The target was a bacterial histidine kinase.

Target sequence: MQIEAKRLTDLVQEIIDLSRLQSSDPLQKAFDVEASDVVREAVAQAALSAESRKITVEIGEIEDATVIGDRDQLIMAVLNLVENAINYSPENTKVSVVVKVKEELLEISVTDQGIGIAEGELARVFERFYRVDPARSRMTGGTGLGLSIVKHVALNHGGDIKVWSKEGVGSTFTLQLPITEKVRGVSS

Starting minibinder sequence: QSPFYDFFPVENKEELLELREEFKKEYDKALANARSEKEREQLKELFGEVFEAMDEMEKEFDAANQ

Folding the sequences together gives this model.
Amino acid sequence: MQIEAKRLTDLVQEIIDLSRLQSSDPLQKAFDVEASDVVREAVAQAALSAESRKITVEIGEIEDATVIGDRDQLIMAVLNLVENAINYSPENTKVSVVVKVKEELLEISVTDQGIGIAEGELARVFERFYRVDPARSRMTGGTGLGLSIVKHVALNHGGDIKVWSKEGVGSTFTLQLPITEKVRGVSS
Amino acid sequence: QSPFYDFFPVENKEELLELREEFKKEYDKALANARSEKEREQLKELFGEVFEAMDEMEKEFDAANQ
Repeated sequence: MQIEAKRLTDLVQEIIDLSRLQSSDPLQKAFDVEASDVVREAVAQAALSAESRKITVEIGEIEDATVIGDRDQLIMAVLNLVENAINYSPENTKVSVVVKVKEELLEISVTDQGIGIAEGELARVFERFYRVDPARSRMTGGTGLGLSIVKHVALNHGGDIKVWSKEGVGSTFTLQLPITEKVRGVSS
Repeated sequence: QSPFYDFFPVENKEELLELREEFKKEYDKALANARSEKEREQLKELFGEVFEAMDEMEKEFDAANQ
């Protein structure tokens, strides 16, 4: 009963979050947002989940940059990636978050040491309500909406979400966001 | 197989209908709190997908009782 109530509440909240993402102007609250602030806040919000599952979440290298975006949406996206990584990780493993800048792209990567995703499933992991391993998902309580939320945030910011995964090794989800510099903003 | 069997492991139709009723209460509350007409439309679509999944589960329980 109590675990079913929590699952209902989580699903309902994620539906509400996704509904708001899909119903709003993509960048109604677009401001300069530091990647380091987004990552630190998302990891802080995941702390209880990480402790509960005995997962260490580490912030690695940060090549900090500023993107034009909605801070709350970006935190929500990174939080969903971190929570996803925690949910599919064995106890006493690590989840790492790194930020790299490649030319005009900011990349926030979340890497886990979990079960991994079969190559044939990679295209579907961003579908609403899609769950890779039903038996594993039952144990972790995943709703199948978290990665869809990340995808919509990425699209709202003119970016994309990428995945690399290997069964038995783990997964890396990379949120790619365009960097708009003040000097380069004239030509965008 | 319904995507919600693994998320909500209900044992029978009675439990499914109870879950559906609780979900309906949350749906009505979410619609009442929607901030725009576009948000209401998205809520109806997404909640609708869950209700459709529950309908499929109900059919599976009904077929199993034949």

The structures here were all modeled, so every effect on binding is a prediction rather than a measurement.

The first candidate was F7Y/E26K. The binder's loop residue Phe7 lay against the target's Arg7, Leu11, Arg131 and Gly141 through Thr143, with a backbone hydrogen bond to Arg7, while Glu26 in helix 1 touched target Val12. The double substitution enhanced predicted affinity and became the current lead. Tyr7 touched less of the target but added a hydrogen bond to the Arg7 backbone, and Lys26 reached both Leu8 and Val12. Either could have helped, and they were not tested separately.

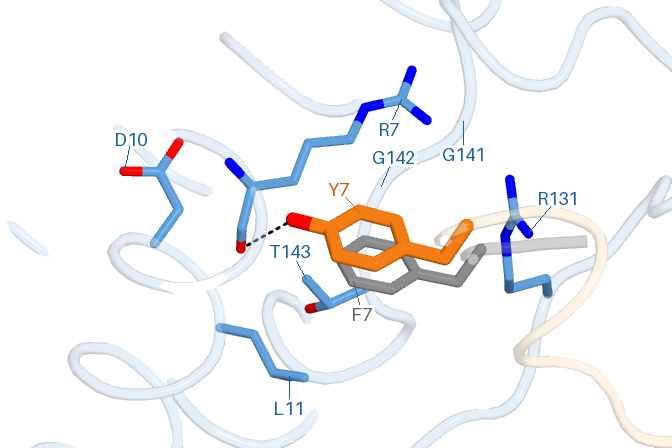
F7Y is shown with the old side chain in gray, the new one in orange, and target residues including Arg7, Leu11 and Thr143 in blue. In every panel, a dashed line is a polar contact in that particular model; the text counts only contacts that most of the models share.

Next came F8H/K38L. The binder's Phe8, in the same loop, rested on the target's Arg7, Leu8 and Leu11, and Lys38 in helix 2 touched target Ser23. This variant's predicted affinity sank far below the current lead's. No reliable bound arrangement emerged. A polar histidine may have suited the leucines poorly, though the pair left the cause open.

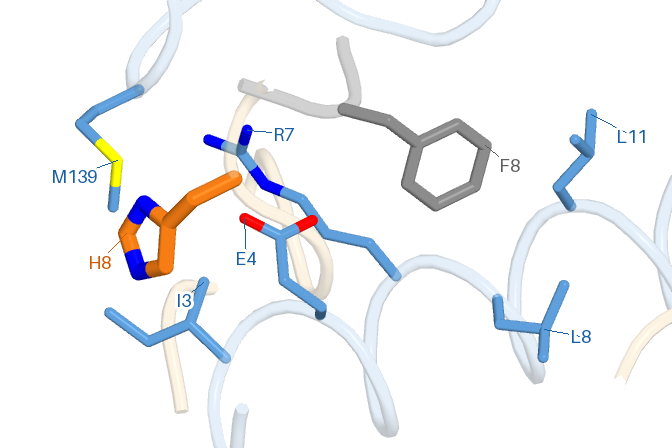
F8H is overlaid on the earlier design's pose, near target Arg7, Leu8 and Leu11.

F4M replaced a binder loop phenylalanine that lay against the target's Phe129. The variant was predicted to bind about as strongly as the current lead, and it was not kept. Met4 touched target Leu11 instead, so one hydrophobic contact may simply have been traded for another.

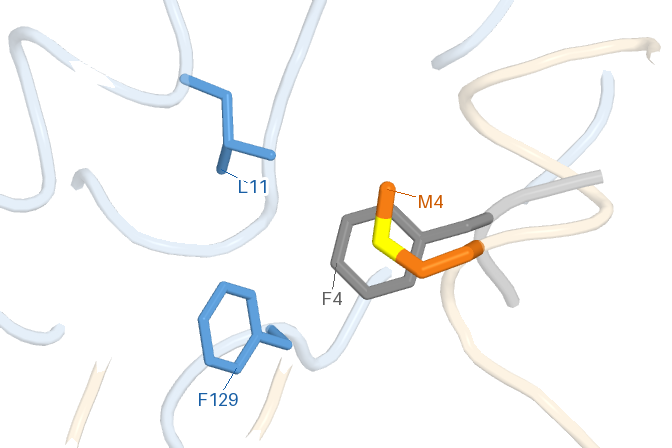
F4M is shown with target Leu11 and Phe129.

F8A, on its own, removed the binder's ring from the target's Arg7, Leu8 and Leu11. Its predicted effect on binding was a large reduction. Ala8 made no lasting contact, and the binder's Phe4 also lost target Phe129. The ring at position 8 probably both covered the leucines and steadied the surrounding loop.

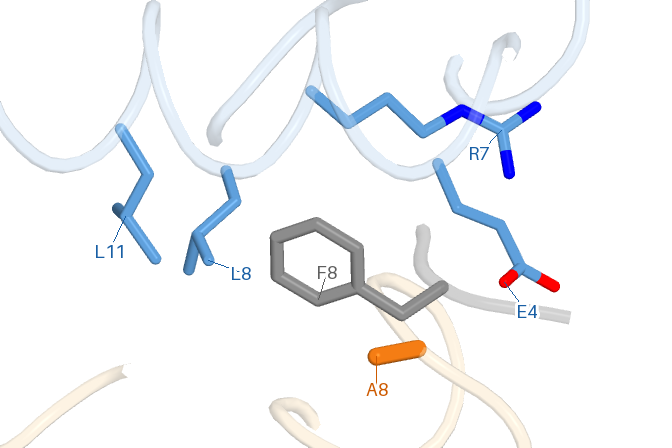
F8A is shown with target Arg7, Leu8 and Leu11.

E49Y changed a glutamate in the binder's helix 2 that formed a salt bridge with target Arg128 and touched Phe129. The substitution enhanced modeled affinity and joined the current lead. Tyr49 gave up the bridge but stayed against Phe129, while the binder's Pro3 gained a backbone hydrogen bond to target Arg131. An aromatic partner for Phe129 was plausibly worth more than the ion pair, since water competes for exposed charges.

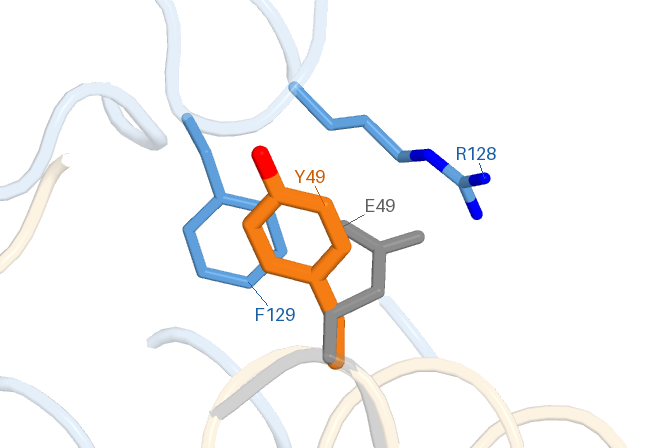
E49Y is shown with target Arg128 and Phe129.

D6E lengthened a binder loop aspartate that touched the target's Pro134 and Arg138. Predicted affinity fell below that of the current lead. Glu6 kept Pro134 but lost Arg138, and the binder's Phe4 slipped off target Phe129. With the charge unchanged, the extra length seemed the likely problem.

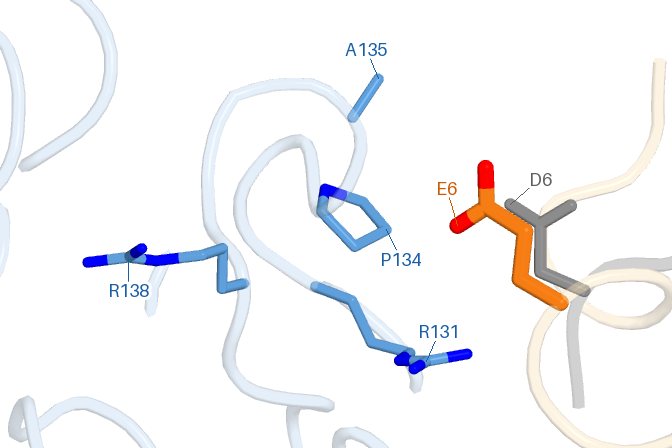
D6E is shown with target Pro134 and Arg138.

F4M was then tried in the lead carrying Tyr49, where the binder's Phe4 touched both Leu11 and Phe129 of the target. This time the variant was predicted to bind more strongly, and it became the current lead. Met4 held both contacts. Nearby, the binder's Asp6 formed a salt bridge with target Arg138, and its Tyr7 hydrogen-bonded to the backbone of target Gly141. Flexible methionine may have let the loop settle better, and the value of this mutation evidently depended on its background.

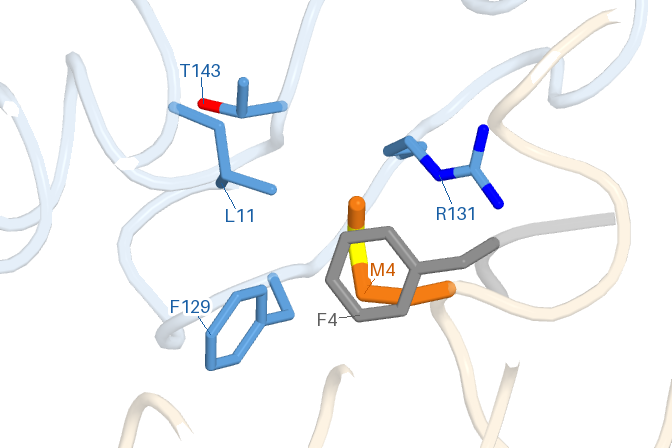
F4M is shown with target Leu11, Phe129, Arg131 and Thr143.

A30I/F47K changed both binder helices. Ala30 touched the target's Ile16, and Phe47 covered its Val12 and Ile15. The predicted effect was to weaken binding sharply. The model found no dependable placement for the binder. Burying a charged lysine on hydrophobic residues was a likely cause, but crowding by the larger Ile30 could not be excluded.

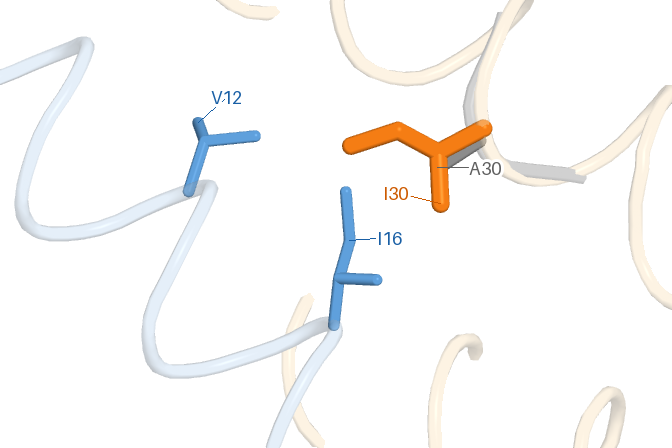
A30I is overlaid on the earlier design's pose, near target Val12 and Ile16.

E39H altered a glutamate in the binder's helix 2 that lay against target Ser19 and formed a salt bridge with Arg20. The substitution greatly reduced predicted affinity. His39 still touched both residues and gained a hydrogen bond to Ser19, but the bridge was gone. Unlike the charge at binder position 49, this one appeared to matter, and a hydrogen bond did not make up for it.

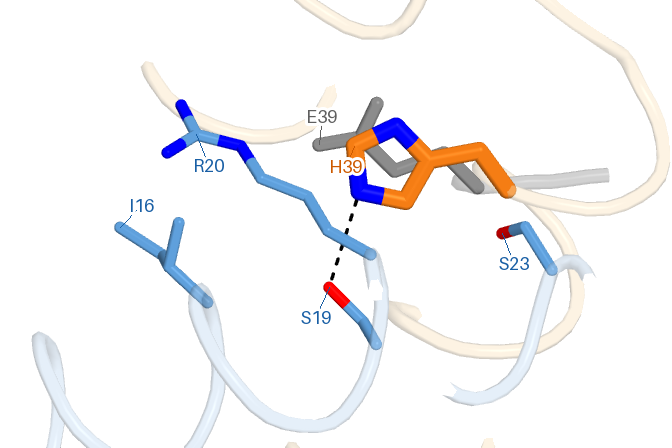
E39H is shown with target Ser19 and Arg20.

E22K reversed the charge of a residue in the binder's helix 1 that only grazed target Leu8. Modeled affinity stayed roughly level with the current lead, which was retained. Lys22 was just as peripheral, which probably explained why its charge made little difference.

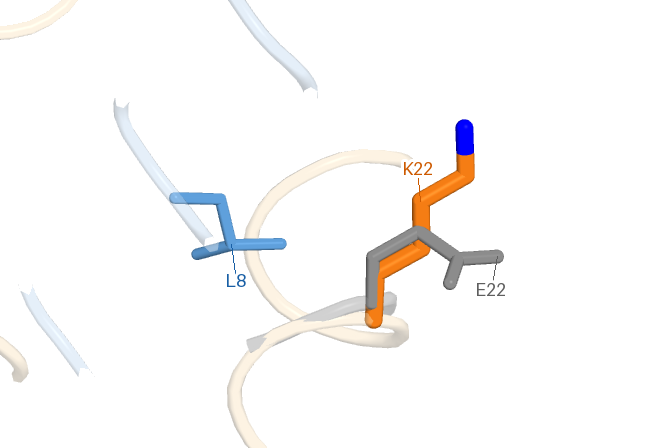
E22K is shown with target Leu8.

Q42I replaced a glutamine in the binder's helix 2 that touched target Ser19 and hydrogen-bonded to Gln22. The variant was expected to bind about as strongly as the current lead and was not adopted. Ile42 lost the hydrogen bond but lay against Ser19, Gln22 and Ser23, so added packing may have offset the loss.

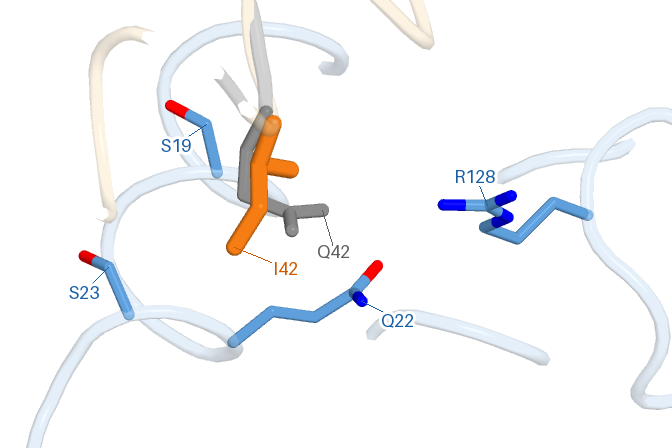
Q42I is shown with target Ser19, Gln22 and Ser23.

F47Y added a hydroxyl to the binder ring covering the target's Val12 and Ile15. The computed effect was a steep drop in binding. Tyr47 kept Ile15 but lost Val12. This nonpolar patch probably offered the hydroxyl neither room nor a hydrogen-bond partner.

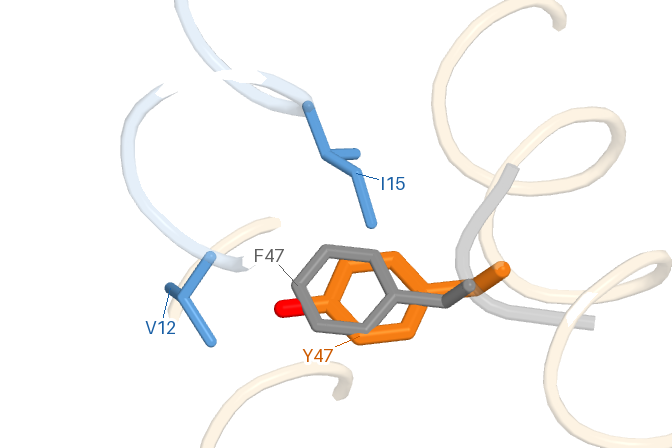
F47Y is shown with target Val12 and Ile15.

Y7S/L46I came next. The binder's Tyr7 lay against the target's Arg7, Leu11, Gly141 and Thr143, and Leu46 in helix 2 touched target Ile15, Leu18, Arg128 and Phe129. The pair reduced predicted affinity severely. Ser7 kept the backbone bond to Arg7 and found a hydrogen bond to Arg131, but the ring's packing vanished, while Ile46 lost only Arg128. The missing ring looked like the greater cost, although neither mutation was isolated.

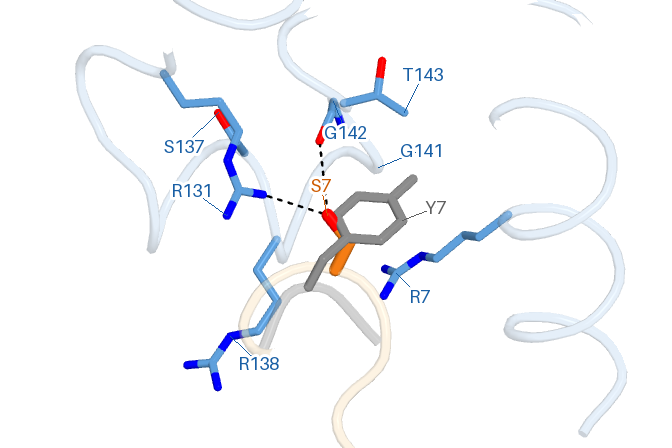
Y7S is shown with target Arg7, Arg131 and Gly141 through Thr143.

V10P/Y49E changed the binder's loop residue Val10, which just brushed target Glu4, and reverted Tyr49, which rested on target Phe129. Predicted affinity sank well beneath the current lead's. Glu49 recovered its bridge to Arg128, but Pro10 made no stable contact, and the binder's Asp6 and Tyr7 lost their respective bonds to target Arg138 and Arg7. Undoing an earlier gain probably contributed, and rigid proline may also have distorted the loop.

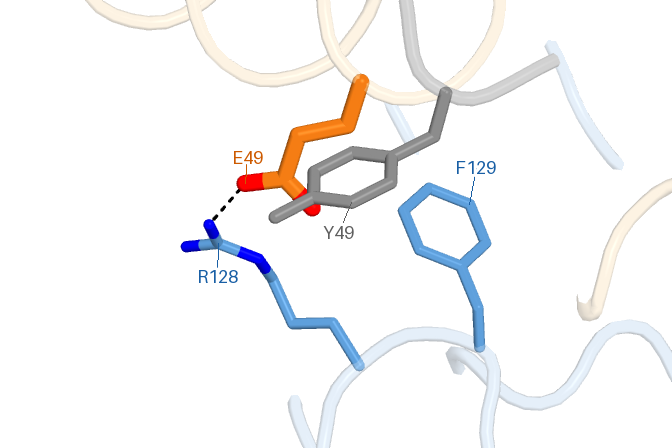
Y49E is shown with target Arg128 and Phe129.

F8Y put a hydroxyl on the binder ring that sat on the target's Arg7, Leu8 and Leu11. The variant was predicted to bind far less strongly. Tyr8 hydrogen-bonded to the Leu8 backbone but lost Leu11, as did the binder's Met4. Taken with the alanine and histidine candidates, this suggested that the site needed a side chain both large and nonpolar.

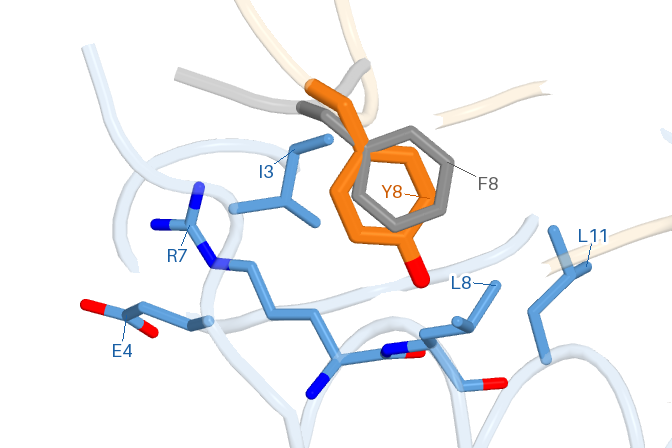
F8Y is shown with target Arg7, Leu8 and Leu11.

E15K/F47I changed the binder's Glu15, in helix 1 near the like-charged target Glu4, and its Phe47, over target Val12 and Ile15. The modeled effect was a major loss of binding. Lys15 removed the repulsion but found no consistent partner, and Ile47 scarcely reached Ile15. Isoleucine was hydrophobic but probably too short to replace the ring, though the two effects were not separated.

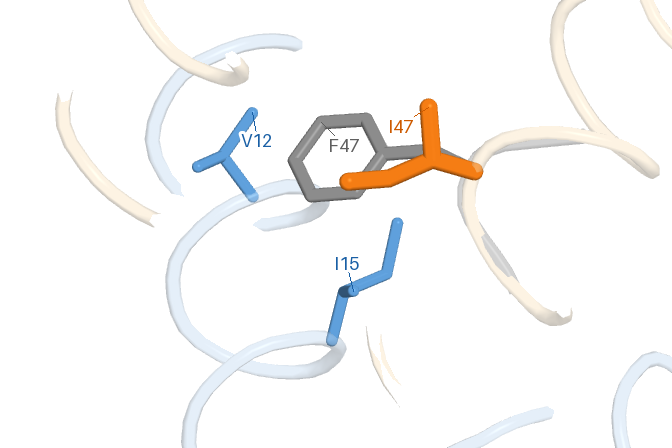
F47I is shown with target Val12 and Ile15.

F23M/L46F changed the binder's Phe23, in helix 1 against target Leu8 and Val12, and its Leu46, against target Ile15, Leu18, Arg128 and Phe129. The double substitution greatly reduced predicted affinity. Met23 lost Val12, and Phe46 gained Ser19 and Gln22 but left Phe129. Thinner coverage at one site or excess bulk at the other could have been responsible.

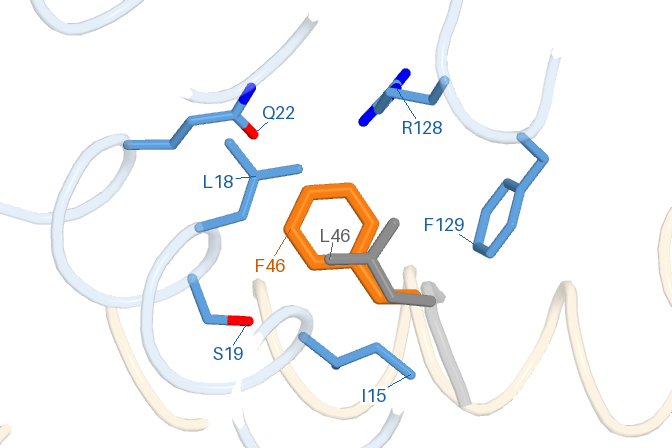
L46F is shown with target Ile15, Leu18, Ser19, Gln22, Arg128 and Phe129.

The best design overall carried F4M/F7Y/E26K/E49Y. It was predicted to bind far better than the starting minibinder, with a confidently modeled interface.

Final sequence: QSPMYDYFPVENKEELLELREEFKKKYDKALANARSEKEREQLKELFGYVFEAMDEMEKEFDAANQ

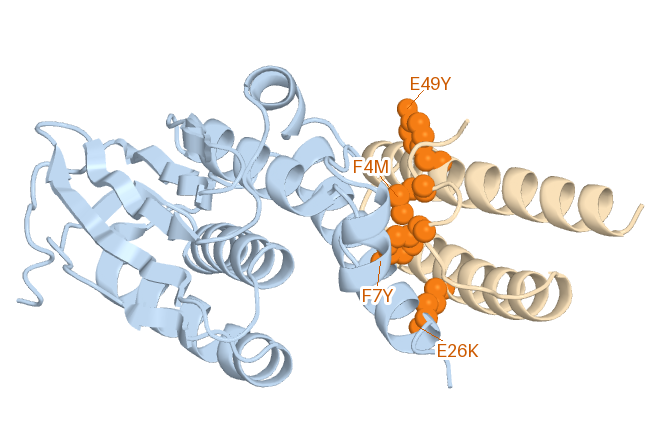
The final complex is shown with the target in pale blue, the binder in pale orange, and the side chains that differ from the start as orange spheres.

What the predictions favored, above all, was close nonpolar coverage of the target's helical face from Leu8 to Leu18. Binder positions 8 and 47 wanted phenylalanine, over Leu8 and Leu11 and over Val12 and Ile15 respectively. The binder's Phe23 and Leu46 were also best retained, though they were only changed in pairs. Around target Phe129, the models preferred tyrosine at binder position 49 and, with that in place, methionine at 4. Tyrosine at binder position 7, packed by target Arg7 and Gly141, came forward together with lysine at 26.

Among the charges, the predictions favored the binder's Glu39 facing target Arg20 and its short Asp6 facing target Arg138, while binder positions 22 and 42 tolerated the changes tried. The things to avoid were smaller or more polar side chains at binder positions 8 and 47, even tyrosine, and giving up hydrophobic packing there or the Arg20 salt bridge for a new hydrogen bond.